# Reading a minibinder's interface with Cas2

The starting design was a helical minibinder modelled against a face of Cas2, a CRISPR-associated endonuclease from the Microgenomates group.

Target sequence: MVREKLRDAILLALEKAIDGAVEFADFYDNPRRYVWYGPRWEYPKSTLSAAIARLRKGGLVEKIIDEDRVVLKLTDAGRDWLLRNKLEDQMEHWDGVWRLVIFDIPERHTRVRDTLRRRLKEWGFNKWQKSVWASKKPLTDHLRKLVKELGIENWVLVVESTNTGL

Starting binder: SDPLEEVKESFERSLSPPGAEKALRALREVFDRIEAERRAGNEVDRPAVERIIREVLEEQKPKHSRRFIRLLAKLFAVMLKLLFGNQ

The two are predicted to dock like this:
């Protein structure tokens, strides 16, 4: 309960931070600048330290030296975890819109095709048929970003549609 | 509300990446022919839409790569699923 609330608050604070990173000392000493859970939120520093340690052990957050500063930074895995969990909550309140990715990637580009399929599976997309994947989650902008990062725009269509009730 | 118009507008608003202009043109041609059938008083059921799709795809084949035609066919299959359900 407190552990889950604090975990989520730390990840959200990092997601909102520039480059997903904050100075560790400032975050540790002044967590209320970054994390707000309401007027009755209080936690000991040992509880904050334990939450950070668990996040680091889980690979969701890392502690790195950037120039002469120690920063706490959200990893790619942490971004993916936060995205999945935010989208799980949104699934309970489906807006009636399907988010769809349709692709036909050349055989020689096996690596990018496998990466796309892996990310779609991790994000909870369901395969409707070969190379057509669908989700009720609001992931259209995330799909567009992934397609651009993989350099596969010419072989992919991303589209939304309301469920017409057919 | 009109299911055909809802699917049309949703696809037009969201179809990406931006280089999907060719797919959008083909999509609009399909919907234009559907609307022409409606104005003529004809029933627009699944077989009618499938026929229109086949006609438009055949017209696109000499203009585009085989890979693009396959991608477009998949888009239209999704459109059919959204309009008429799993068949």

The binder's first helix and the following loop lay along the target strand from V156 to T162. Its fourth helix rested nonpolar side chains against target I102, V132 and L157, and offered R67, R70 and K74 to the acidic target residue D104.

Every structure and outcome here was a computer prediction, untested by experiment.

## A77G

The first step, A77G, was predicted to leave binding about the same. Neither residue at this fourth-helix position kept in contact with the target, so the lost methyl group apparently mattered little. The starting design remained the running best.

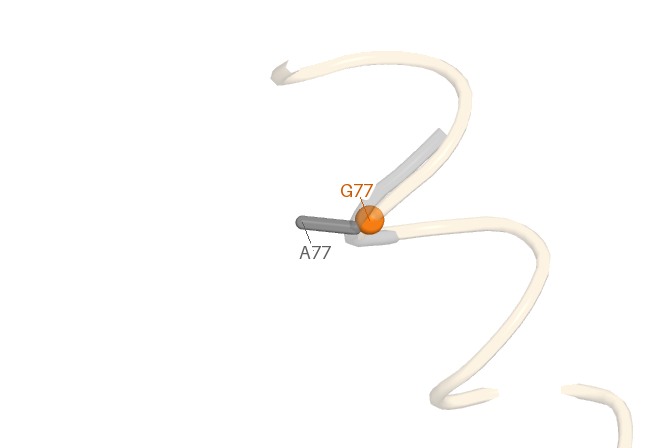
A77G, with no target residue near enough to draw; close-ups show old side chains in gray, new ones in orange and target residues in blue. Each close-up shows one of several predicted models, with close polar atoms joined by dashes; the description keeps to bonds found in a majority of the models.

## F11V

The F11V change hurt predicted binding. In the first helix, phenylalanine had spanned target V159 and S161, whereas valine reached only V159. Binder S10 also lost its hydrogen bond to the target's S161 backbone. Valine was probably too short to cover this stretch of strand.

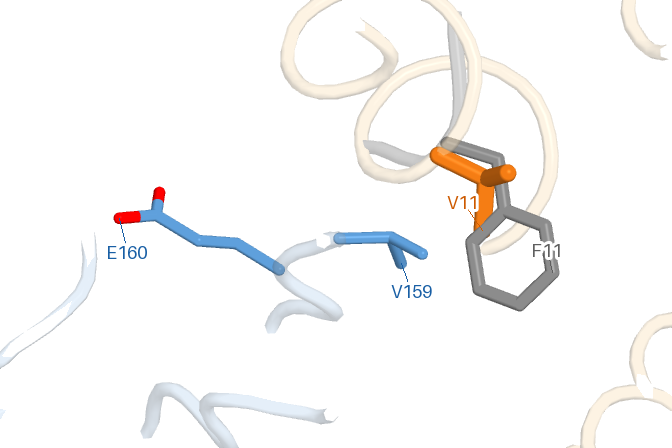
F11V beside target V159 and E160, with the old binder overlaid on the new pose.

## V7S and F11H

With V7S and F11H, predicted binding weakened sharply, and the binder could not be placed reliably. Binder V7 had grazed target S161 and T164, near the strand contact made by F11. Both replacements were more polar, perhaps spoiling a nonpolar patch, though neither could be blamed alone.

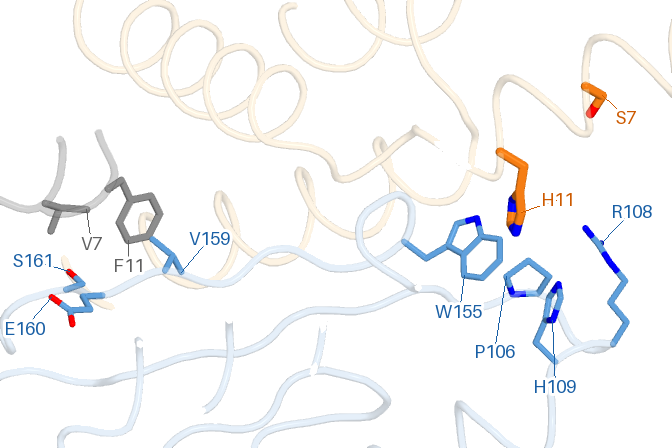
F11H and V7S overlaid on the earlier pose, with target residues including V159, E160 and S161.

## G85V

Following G85V, the target was predicted to be bound about as well as by the running best. In the binder's tail, glycine had brushed target L166, while valine settled against G165. Binder S10 lost its bond to the target's S161 backbone. The mutation was not kept.

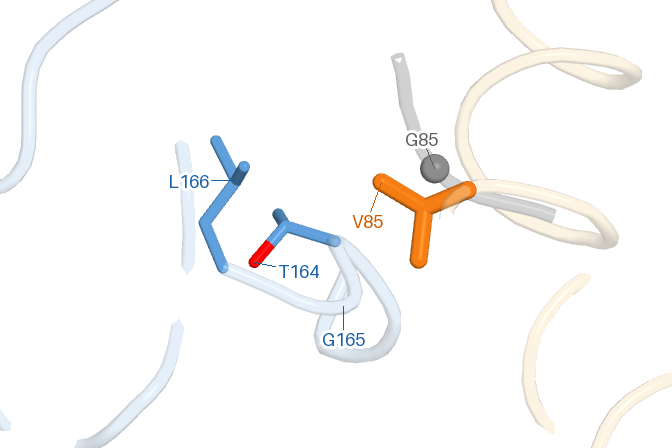
G85V near target T164, G165 and L166.

## S10T and L15V

Following S10T and L15V, the modelled complex showed greatly impaired binding, with no dependable pose. Binder S10 had hydrogen-bonded to the backbone of target E160 and S161, and L15 had covered target L157 and V159. Both replacements branch close to the backbone, which may have strained the first helix's fit.

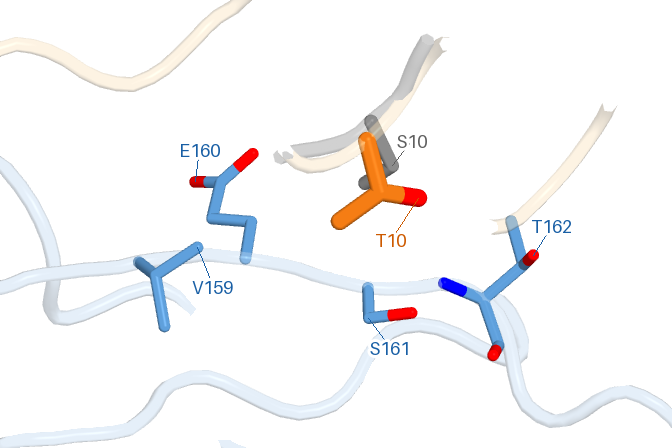
S10T overlaid on the earlier pose, beside target V159 through T162.

## F11L and R70K

For the variant with F11L and R70K, predicted affinity fell far below the running best. Leucine, like valine earlier, kept target V159 but missed S161. Lysine retained arginine's charge, yet the salt bridge to target D104 dwindled to a faint touch. Binder S16 also lost its hydrogen bond to target R144, and the cost could not be divided between the mutations.

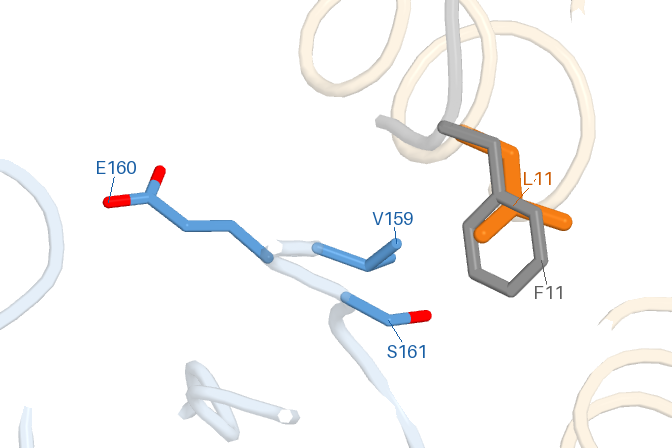
F11L beside target V159, E160 and S161.

## E6D

When E6D was made, the binder was predicted to bind worse. The first-helix glutamate had skimmed target T162 and T164; the shorter aspartate fell out of contact, and binder S16 stopped leaning on target R144. These small losses gave no clear explanation, although aspartate is generally less comfortable in helices.

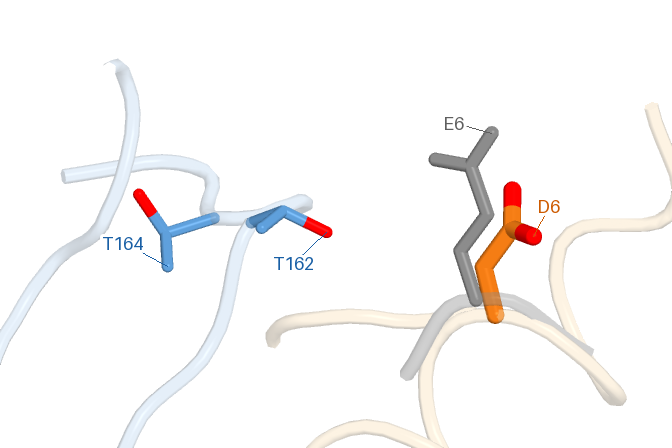
E6D near target T162 and T164.

## L83E

The L83E change badly hurt predicted binding. Leucine, late in the fourth helix, had only grazed target T164. Glutamate met target G165 and L166, while binder L82 gained target W128 but lost its backbone hydrogen bond to T164. The added contacts evidently did not compensate; perhaps leucine had supported the binder's own fold.

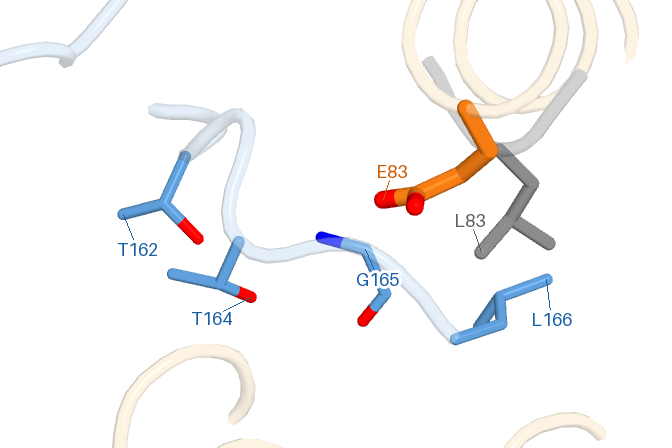
L83E with target T162, T164, G165 and L166.

## E6R

With E6R, predicted binding held roughly steady. Arginine lightly touched target T162 and N163. Binder L82 gained target W128, while S10 lost its bonds to the target's E160 and S161 backbone. Alongside E6D, this suggested that length or helix preference mattered more here than charge. The running best stayed unchanged.

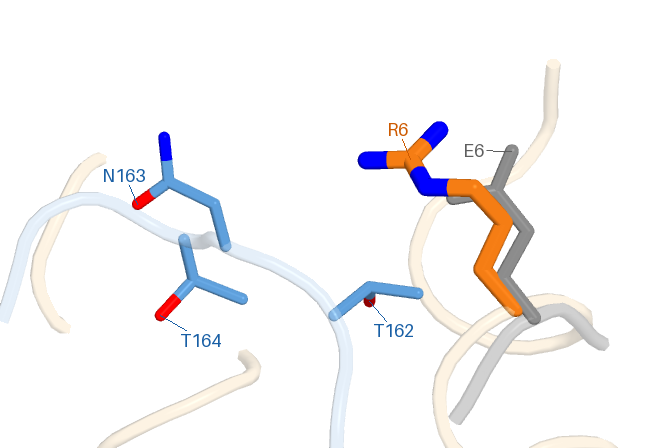
E6R near target T162, N163 and T164.

## L83M

Following L83M, the target was expected to be bound less well than by the running best. Methionine lost leucine's faint contact with target T164, and binder S16 no longer rested against target R144. Even a nonpolar substitute fell short, hinting that leucine's shape mattered, though the contacts did not show why.

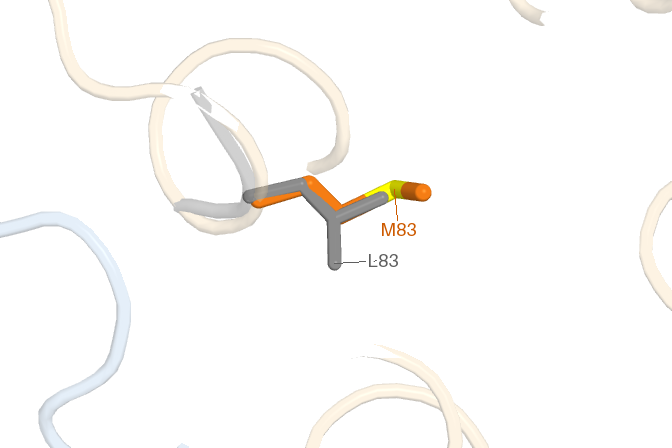
L83M, with the old binder overlaid on the new pose and no target residue near enough to draw.

## R70N and L71F

Following R70N and L71F, the complex showed severely impaired predicted binding, and its arrangement became uncertain. Binder L71 had nestled among target I102, F103, W155 and L157, where a rigid ring might not fit. Asparagine could not replace R70's salt bridge to target D104. Either mutation might have been responsible.

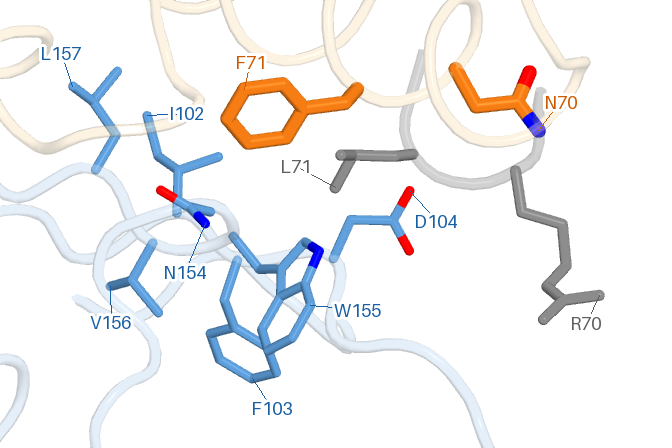
L71F and R70N with target residues including I102, D104, W155 and L157.

## V7T and L71T

For the variant with V7T and L71T, predicted affinity dropped steeply, leaving no trustworthy pose. Threonine was smaller and more polar than binder L71 and plausibly underfilled its nonpolar site. However, V7T also put a hydroxyl near target S161 and T164, so the cause remained open.

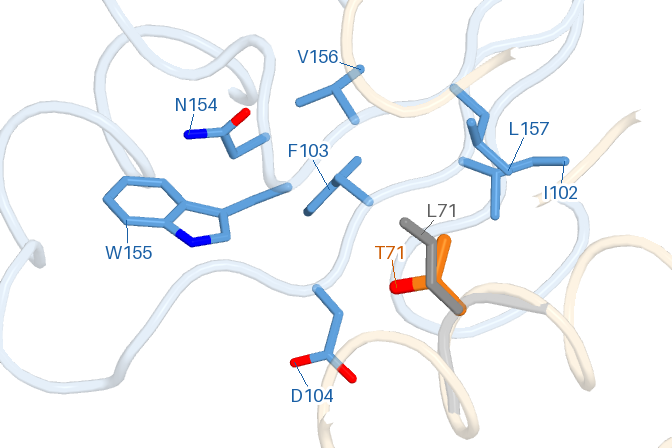
L71T overlaid on the earlier pose, with target residues including I102, F103, W155 and L157.

## R67K and L82R

When R67K and L82R were made, the binder was predicted to bind far worse and had no reliable placement. Binder R67 had salt-bridged target D104 and touched P106, while L82 had lain against target S161 and bonded through its backbone to T164. Losing arginine's broad charged tip, or adding charge in leucine's place, could each have contributed.

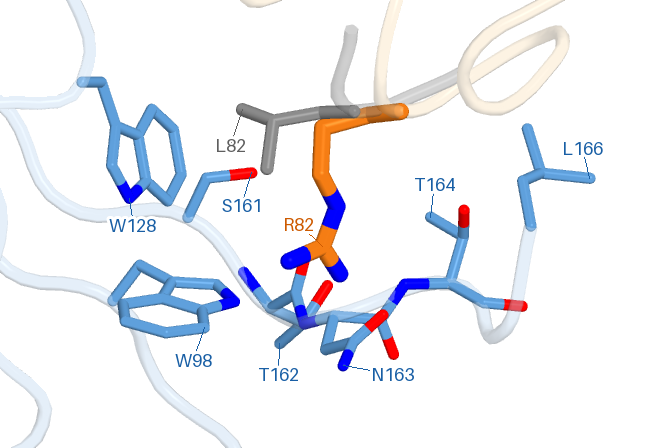
L82R overlaid on the earlier pose, with target residues including W128, S161 and T164.

## P17R

The P17R change helped predicted binding. In the loop after the first helix, proline had touched target E153; arginine instead lay against target R144, despite their like charges. Binder S14 stopped resting on target E160, L15 left L157, and S16 lost its hydrogen bond to R144.

The contacts did not readily explain the gain, although arginines can stack and removing proline may have freed the loop. This became the running best.

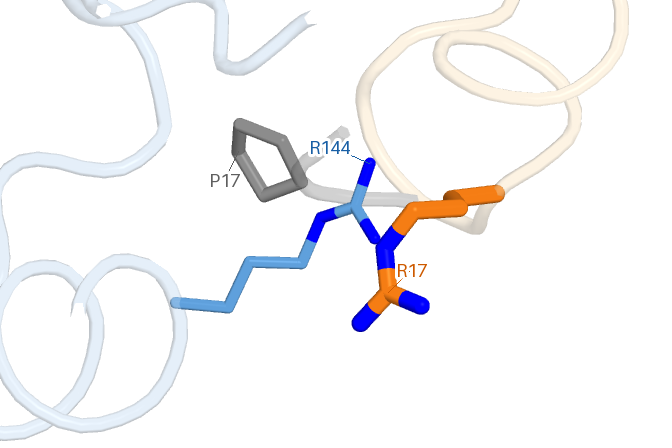
P17R beside target R144, with the old binder overlaid on the new pose.

## D2S and A20K

With D2S and A20K added, predicted binding improved. Binder position 2 stayed clear of the target. In the loop, where alanine had made no lasting contact, K20 hydrogen-bonded to the backbone of target E153 and V156 and lay across L157, which binder A23 now scarcely touched.

Lysine's nonpolar stem and charged tip suited that mixed surface, making it the likelier contributor, though it was never tried alone. Both mutations joined P17R in the running best.

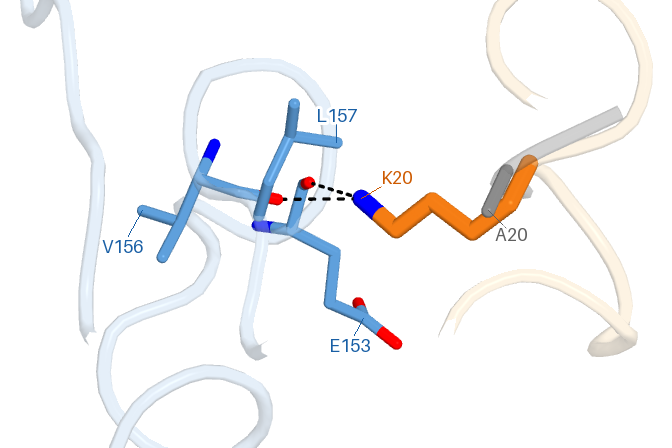
A20K with target E153, V156 and L157.

## A23Y and K81R

Following A23Y and K81R, the target was predicted to be bound about as well as by the running best. Tyrosine in the second helix met target L157 more fully, and arginine traded lysine's glancing contacts with target Q129 and L166 for W128. Binder R67 gained a hydrogen bond to target D104's backbone, but K74 lost its salt bridge to that residue. Gains and losses may have cancelled, and neither mutation was kept.

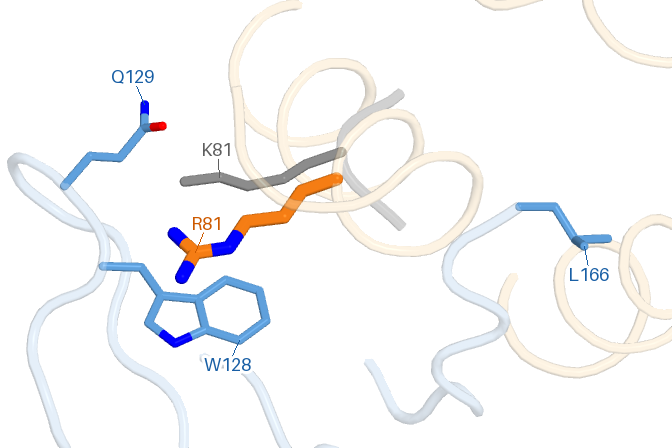
K81R near target W128, Q129 and L166.

## K8F and R17G

Following K8F and R17G, the modelled complex showed impaired binding. Binder position 8 stayed off the target, while glycine gave up arginine's contact with target R144 and only brushed V156. Binder S14, L15 and S16 recovered their earlier contacts, but K20 lost its hold on target E153, V156 and L157. R17 may have helped position the loop, although an effect of K8F could not be excluded.

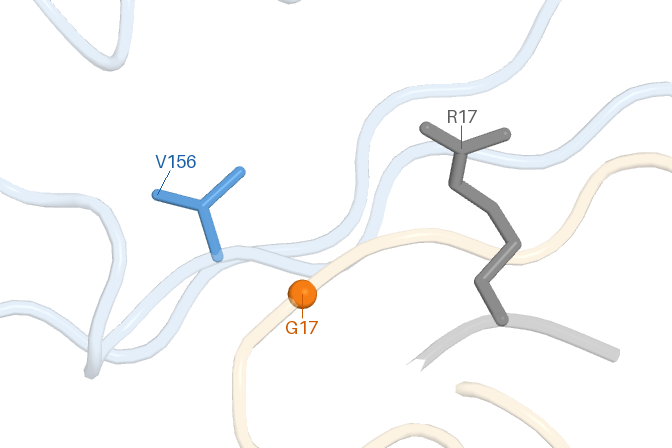
R17G near target V156, with the old binder overlaid on the new pose.

## S14W

For the S14W variant, predicted affinity fell far below the running best, and no convincing pose emerged. Binder S14 had sat against target V159, hydrogen-bonding to the E160 backbone and, through its own backbone, to R144. Tryptophan lacked the hydroxyl and was probably too bulky for this close approach.

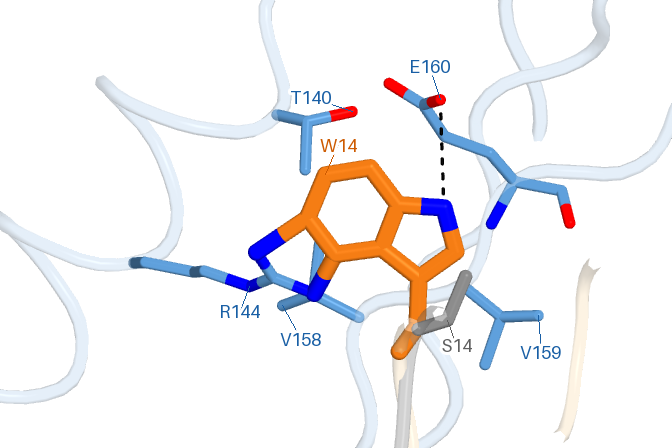
S14W with target residues including R144, V159 and E160.

## What this target wants

The best design overall carried D2S, P17R and A20K. It was predicted to bind far better than the start, with a confidently modelled interface.

Final binder: SSPLEEVKESFERSLSRPGKEKALRALREVFDRIEAERRAGNEVDRPAVERIIREVLEEQKPKHSRRFIRLLAKLFAVMLKLLFGNQ

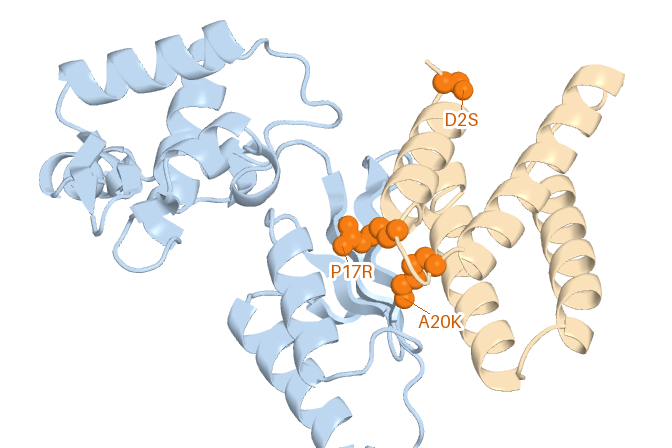
The final complex, with the target pale blue, the binder pale orange and side chains changed from the start as orange spheres.

Along the target's V159 to S161 strand, the predictions favored a large aromatic at binder position 11 and a small hydrogen-bonding residue at 14. In the binder's loop, they favored arginine at 17 beside target R144 and, probably, lysine at 20 reaching the backbone of target E153 and V156.

On the fourth helix, the favored design kept aliphatic L71, L75 and V78 around target I102, L82 near target W128, and positive R67, R70 and K74 around target D104. Here the evidence came from contacts and paired mutations, so individual requirements were less certain.

The predictions argued against shrinking binder F11, putting bulk at S14, shortening E6 or replacing L83, and for caution even with lysine in place of the arginines facing target D104. Extra contacts alone did not reliably improve predicted binding.